# Shaping a nanobody against a carrier protein

A serine at the start of a helix, where carrier proteins typically hold their phosphopantetheine arm, marks this site on a carrier domain-containing protein from Actinomycetes. Every structure and binding outcome below is computed, not measured.

Target: MENVTSVLDATLRAKIKSLVCEALRAEPGTVTLTSHFVDDHAADSLQFIDVLTSIERECDVLIDPQEMSRMTTLGGIYAVVAEAR

Starting nanobody: QVQLVESGGGLVQAGGSLKVSCAASGRTSSIWAMAWFRQAPGKEREFVSGILWNVISEYADSVKGRFTISRDNTKNTVSLQMDSLKPEDTAVYYCAASTLRYVSLPRPEDYNYWGQGTQVTVSS

Structure prediction before any mutation:
Amino acid sequence: MENVTSVLDATLRAKIKSLVCEALRAEPGTVTLTSHFVDDHAADSLQFIDVLTSIERECDVLIDPQEMSRMTTLGGIYAVVAEAR
Amino acid sequence: QVQLVESGGGLVQAGGSLKVSCAASGRTSSIWAMAWFRQAPGKEREFVSGILWNVISEYADSVKGRFTISRDNTKNTVSLQMDSLKPEDTAVYYCAASTLRYVSLPRPEDYNYWGQGTQVTVSS
């Protein structure tokens, strides 16, 4: 994984993690850079859409639908957001 | 505009397997979700399975464990592998696609493109 966490400031990374945890109903300590939203957190389609729309709204980015396969982990979300800015 | 064409339907004996496929053409990069619905004679159309991108899939309880949906975004196809088929699976199977960002996979109202359907018949 590229070190994309250094591209986003810590405040933005914390905000993104908070949005993900809220959408997934997941305890923050269980959501890591590599934990998989579907496999490790049992995300359903509405929860995944909530993650995407929350990120777009709060980070003021427009995410290309083709990036969805990369947004199944927190680290992937960081990478996609960093590239969209 | 998106166009959907189903294929692979047919007649199969109970306990058998069949794979139906749906090819999407047109503005396919705007498709958030694809799904299979089915309608038997005299019944309401019902959700079978749907997939958000190629990431998250959902199944109706009646087919869970027997059917598998998959989506190949590079070929713009969605497929439904149907194993352990039962006579009650007999129906016209419709492919559906949604360009809506807030699609609920089981809700037919959230799909704005539909195929013409392919017949699946399961004989006892």

Residues are numbered sequentially along each chain, not by an antibody scheme. All changes are in the nanobody, and the target's residues are labelled as such. Each step is compared with the baseline, the best design so far. The starting design has no reliable placement on the target, so its contacts are unknown.

## Step 1

Does Y102N, swapping a CDR3 ring for a small amide, make this binder stickier?

Result: No, it is predicted to be less sticky. The binder remains unplaced, so contacts cannot say why.

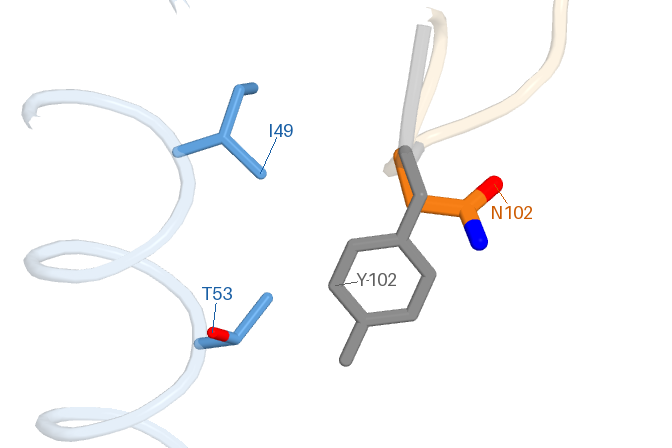
Y102N near target I49 and T53, with the old side chain gray, the new one orange and target residues blue. Dashes in these pictures mark polar contacts in a single prediction; some don't hold up in repeat predictions, and the text doesn't count them.

## Step 2

W32Y/L105R shrinks a CDR1 aromatic and adds charge to CDR3. Keep or toss?

Result: Toss; predicted binding worsens. No trustworthy pose emerges, and either change could be responsible.

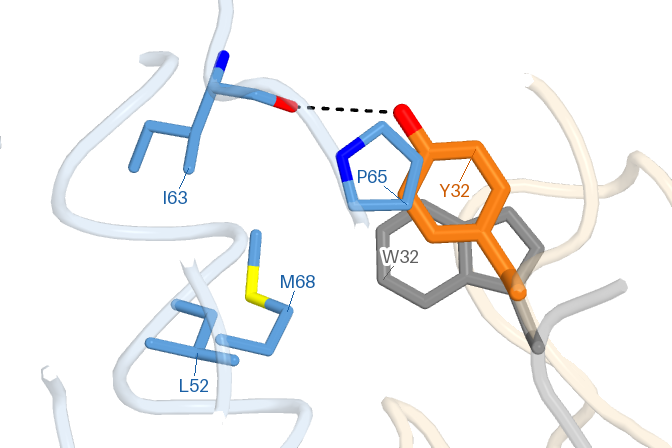
W32Y near target L52, I63, P65 and M68.

## Step 3

Does N54I, making a polar CDR2 position hydrophobic, weaken binding?

Result: Yes, in the prediction. The position may prefer a polar group, though no reliable structure supports that.

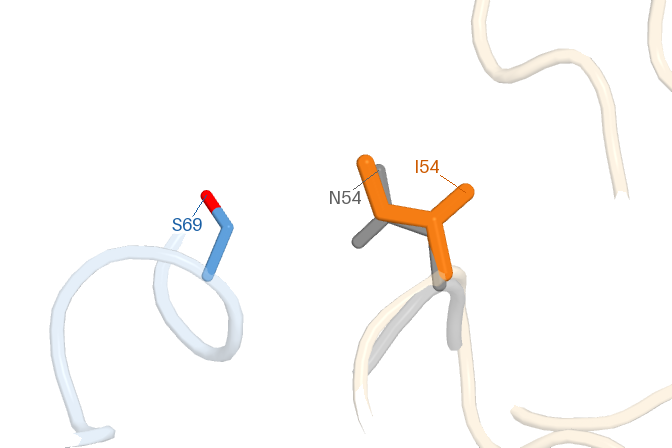
N54I near target S69.

## Step 4

L52I/Y102F moves a side-chain branch in CDR2 and removes a CDR3 hydroxyl. Does that do anything to binding?

Result: Yes, it weakens predicted binding. Placement stays uncertain, leaving the loss unexplained.

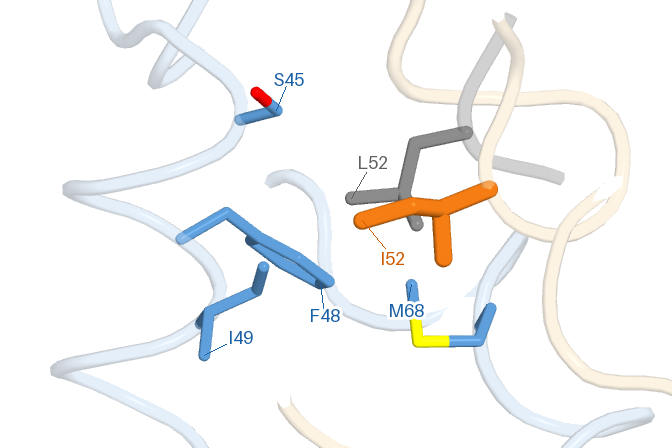
L52I near target S45, F48, I49 and M68.

## Step 5

W53I/Y102F pairs the same hydroxyl removal with the loss of a large CDR2 ring. Is the binder stickier?

Result: No, it is expected to be less sticky. Lost aromatic surface could matter, but there is no dependable pose to check.

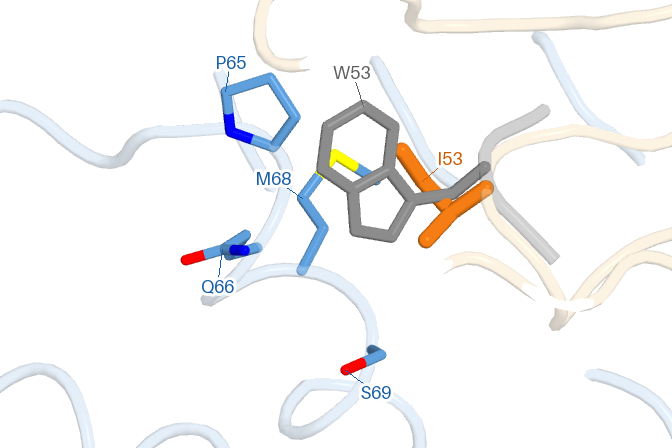
W53I near target P65, Q66, M68 and S69.

## Step 6

Y102D puts a short acid in CDR3. Keep or toss?

Result: Toss; computed binding worsens, again without a settled pose. Together with Y102N, this suggests that small polar groups replace the tyrosine poorly.

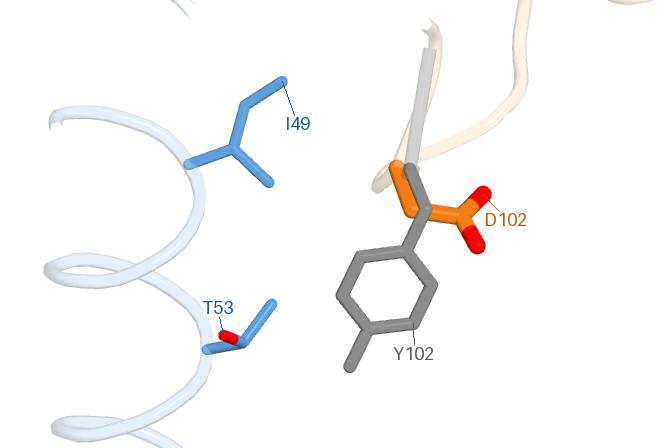
Y102D near target I49 and T53.

## Step 7

S29D/E58D/R101G adds an acid to CDR1, shortens one in CDR2 and removes a CDR3 arginine. Does it weaken binding?

Result: Yes, as modelled, with placement still unresolved. Extra net negative charge may suit this acidic target badly.

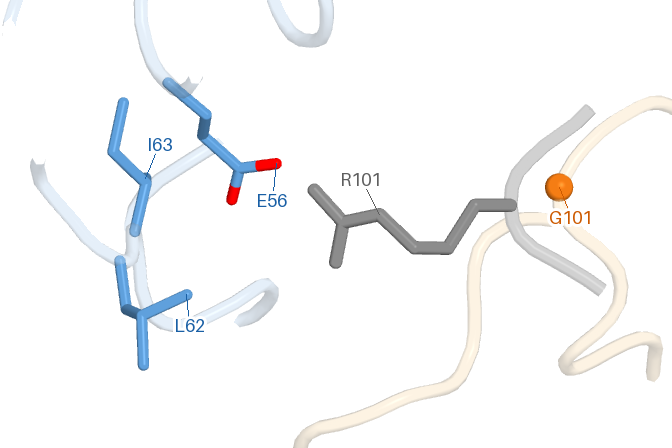
R101G near target E56, L62 and I63.

## Step 8

Does P108R, exchanging a rigid CDR3 proline for a flexible, positive residue, do anything to binding?

Result: Yes, it strengthens predicted binding and enters the baseline. The nanobody now settles on the target, yet R108 makes no consistent contact. It may act indirectly, through loop shape or overall charge.

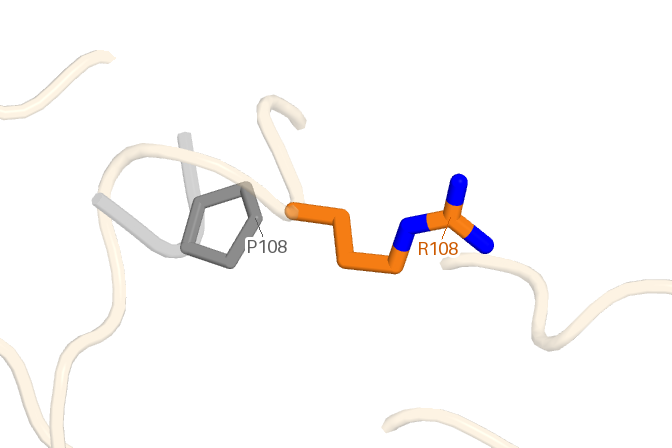
P108R, with no target residue close enough to draw.

## Step 9

W53Y/I56S/R108P shrinks two CDR2 residues and restores the proline. W53 lies against target P65, Q66 and M68, and I56 against target V38, D44, S45 and F48. Is the binder stickier?

Result: No, it is predicted to be far less sticky, and the pose dissolves. Reduced hydrophobic packing, the returning proline or both could be responsible.

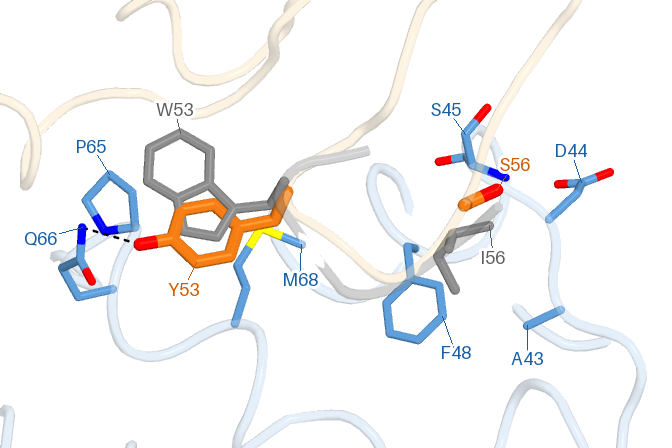
W53Y/I56S near target D44, S45, F48, P65, Q66 and M68.

## Step 10

N54D/L100R adds opposite charges. N54 in CDR2 grazes target S69, while L100 in CDR3 has no regular partner. Keep or toss?

Result: Keep; predicted binding improves, making this the baseline. D54 still only brushes target S69, and R100 finds no partner. Binder R101 gains contact with target I49, while binder L52 leaves target F48. These shifts do not clearly explain the gain.

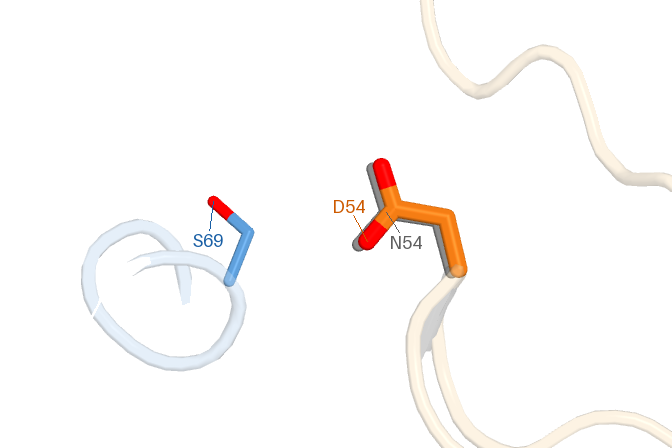
N54D near target S69.

## Step 11

In S30R/I56L/V103L, S30 of CDR1 has no lasting contact, I56 meets target V38, D44 and F48, and V103 of CDR3 makes a backbone hydrogen bond to target S45. Does the trio weaken binding?

Result: Yes, greatly, in the prediction. The pose becomes unreliable, and this step cannot single out a cause.

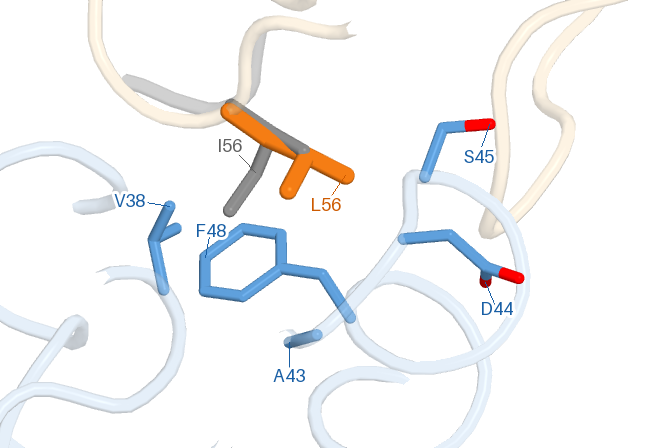
I56L laid onto the baseline's pose, near target V38, A43, D44, S45 and F48.

## Step 12

W32M/I56L reshapes two hydrophobic residues. W32 rests on target I49, P65 and M68, and I56 on target V38, D44 and F48. Does it do anything to binding?

Result: Yes, it weakens computed binding. M32 loses target I49, and L56 trades target F48 for S45. Binder L52 gains target F48 and M68, but binder R101 loses target I49 and its hydrogen bond to target T53. The rearranged packing may fit less well overall.

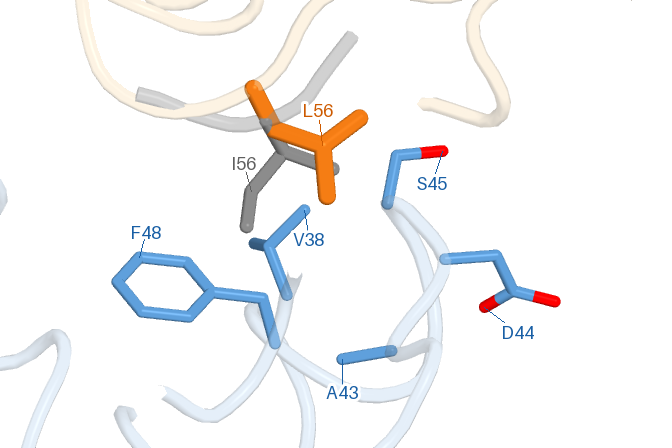
I56L near target V38, A43, D44, S45 and F48.

## Step 13

Does V103L alone, lengthening the residue whose backbone bonds to target S45, make the binder stickier?

Result: No, it is modelled as far less sticky, with no dependable pose. Leucine may fit poorly among this baseline's side chains, and could account for the loss in step 11.

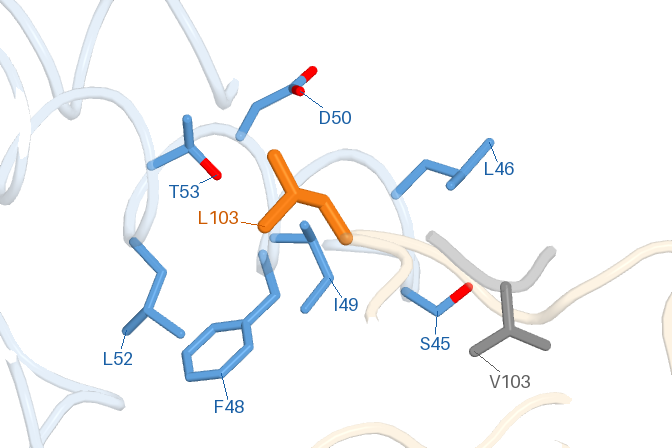
V103L laid onto the baseline's pose, near target S45, L46, F48, I49 and T53.

## Step 14

I56L/D110S alters the isoleucine touching target V38, D44 and F48, and removes a CDR3 acid with no stable contact. Keep or toss?

Result: Toss; predicted binding worsens. L56 keeps those partners and adds target S45, while S110 stays uninvolved. Binder W32 and R101 lose target I49, and binder W53 loses target P65, so leucine's different branching may unsettle the wider interface.

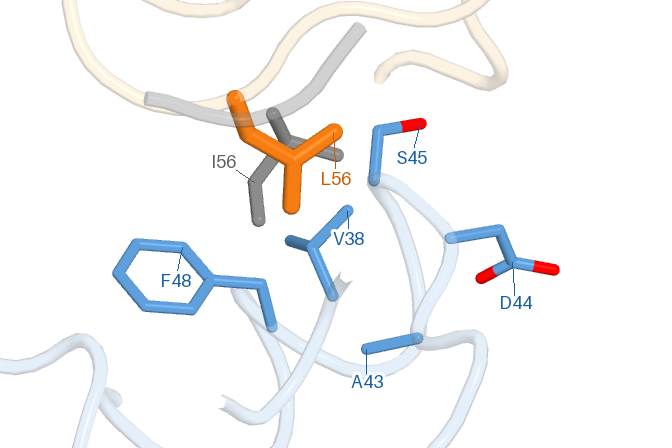
I56L near target V38, A43, D44, S45 and F48.

## Step 15

Does S30R alone, adding charge at a CDR1 position with no regular contact, weaken binding?

Result: Yes, it is expected to. R30 finds no partner either, so contacts offer no explanation. Positive charge evidently does not help everywhere.

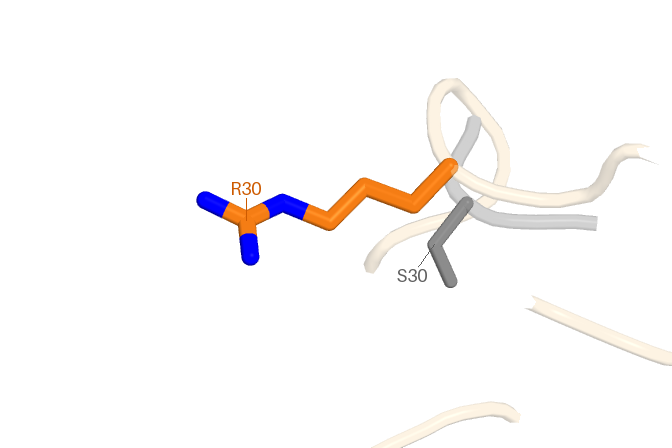
S30R, with no target residue close enough to draw.

## Step 16

W32M/V103L/D110S combines earlier changes. W32 touches target I49, P65 and M68, V103's backbone bonds to target S45, and D110 has no steady partner. Does it do anything to binding?

Result: Yes, it strengthens predicted binding and becomes the baseline. M32 meets target L52, P65 and M68, while L103 gives up the backbone bond and covers target I49. S110 remains uninvolved. Binder L52 gains target F48 and M68, and binder D54 hydrogen-bonds to target S69.

Since V103L alone fares so poorly, the smaller methionine may free room for leucine at target I49. No variant tests that pair without D110S, so the credit stays shared.

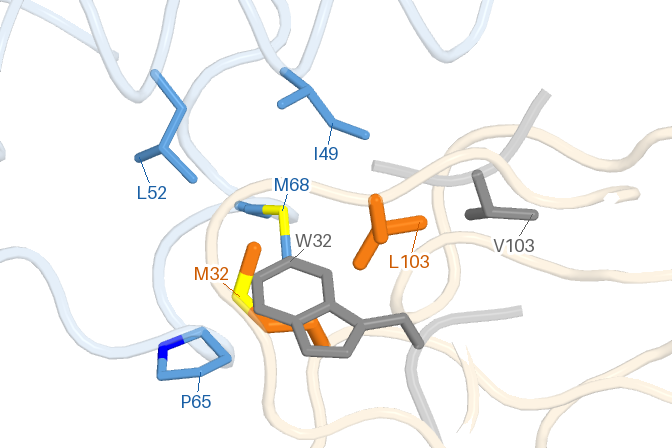
W32M/V103L near target I49, L52, P65 and M68.

## Step 17

In W53T/R101K, W53 covers target P65, Q66 and M68, while R101 forms a salt bridge with target E56 and a hydrogen bond to target I63's backbone. Is the binder stickier?

Result: No, it is predicted to be far less sticky. K101 preserves both interactions, but T53 reaches only target M68, and binder D54 loses its bond to target S69. The missing ring is the likelier cause, though it is not isolated.

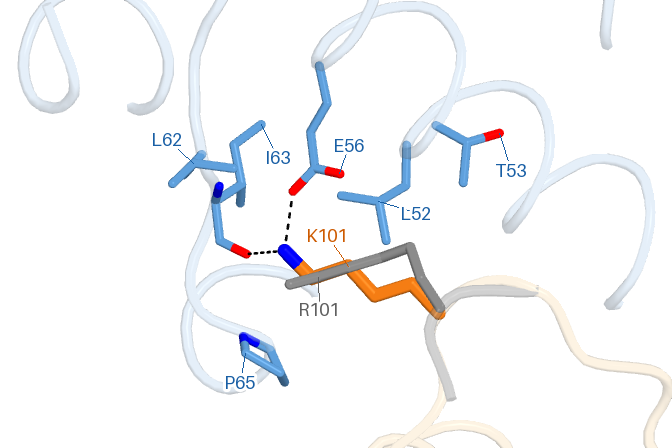
R101K near target E56, L62, I63 and P65.

## Step 18

W53K/D54S replaces the ring over target P65, Q66 and M68, and the acid bonded to target S69. Keep or toss?

Result: Toss; modelled binding worsens sharply. K53 loses target Q66, and S54 makes no lasting contact. Binder Y102 and L103 leave target T53 and I49, and binder E58 nears the like-charged target D44. A flexible lysine probably cannot replace the broad ring, and the lost bond may add to the cost.

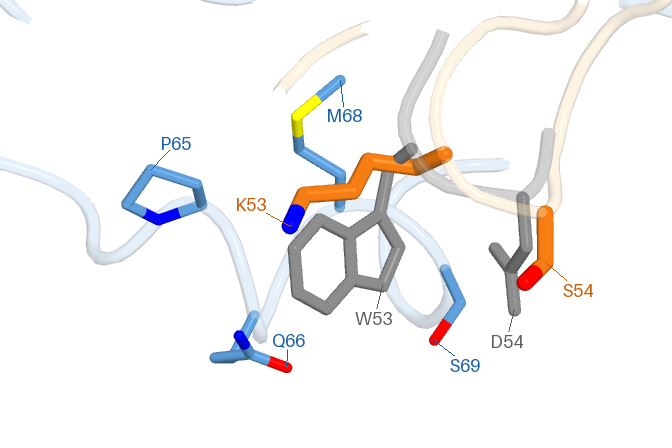
W53K/D54S near target P65, Q66, M68 and S69.

## Step 19

In S29N/I56V/S104G, S29 of CDR1 skims target P65, S104 of CDR3 skims target L46, and I56 sits against target V38, D44, S45 and F48. Does it weaken binding?

Result: Yes, predicted binding falls steeply. N29 and G104 keep their faint contacts, but V56 loses target V38 and F48, and binder M32 leaves target P65 and M68. Valine may be too short, though glycine could also loosen CDR3.

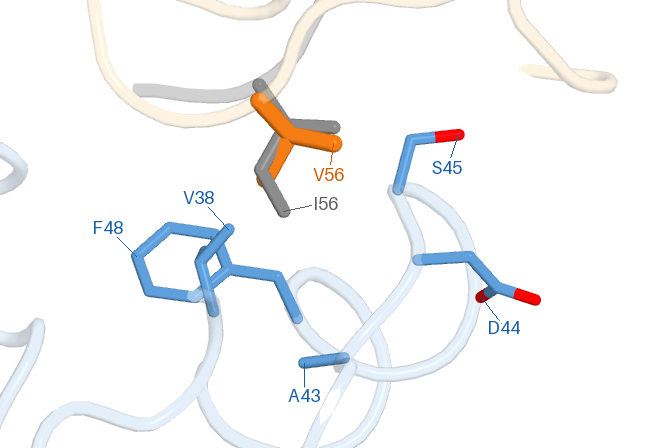
I56V near target V38, A43, D44, S45 and F48.

## What this target wants

The best design, from step 16, carries W32M/N54D/L100R/V103L/P108R/D110S. It is predicted to bind far better than the start, with moderate confidence in its interface.

Final nanobody: QVQLVESGGGLVQAGGSLKVSCAASGRTSSIMAMAWFRQAPGKEREFVSGILWDVISEYADSVKGRFTISRDNTKNTVSLQMDSLKPEDTAVYYCAASTRRYLSLPRRESYNYWGQGTQVTVSS

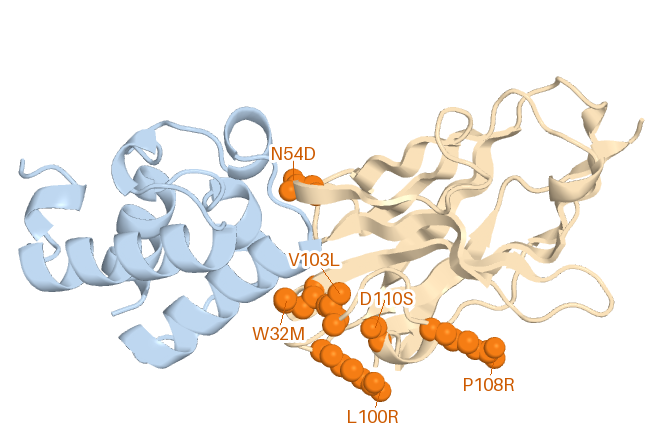
The final complex, with the target pale blue, the binder pale orange and changed side chains as orange spheres.

The predictions favor hydrophobic cover for target F48, I49, P65 and M68, shared among binder M32, L52, W53, V55, I56 and L103. Position 53 appears to need a broad ring and position 56 isoleucine's length and branching, although neither is varied alone. Binder Y102 adds an aromatic against target T53.

Around this core, the models favor polar partners: binder R101 for target E56 and the I63 backbone, binder D54 for target S69, and binder E58 for target S45. Arginine at binder position 108 seems to help indirectly.

The predictions argue against shrinking binder W53 or I56, small polar residues at 102, isoleucine at 54 and arginine at 30. They also disfavor V103L by itself: it belongs with its companions, W32M and D110S.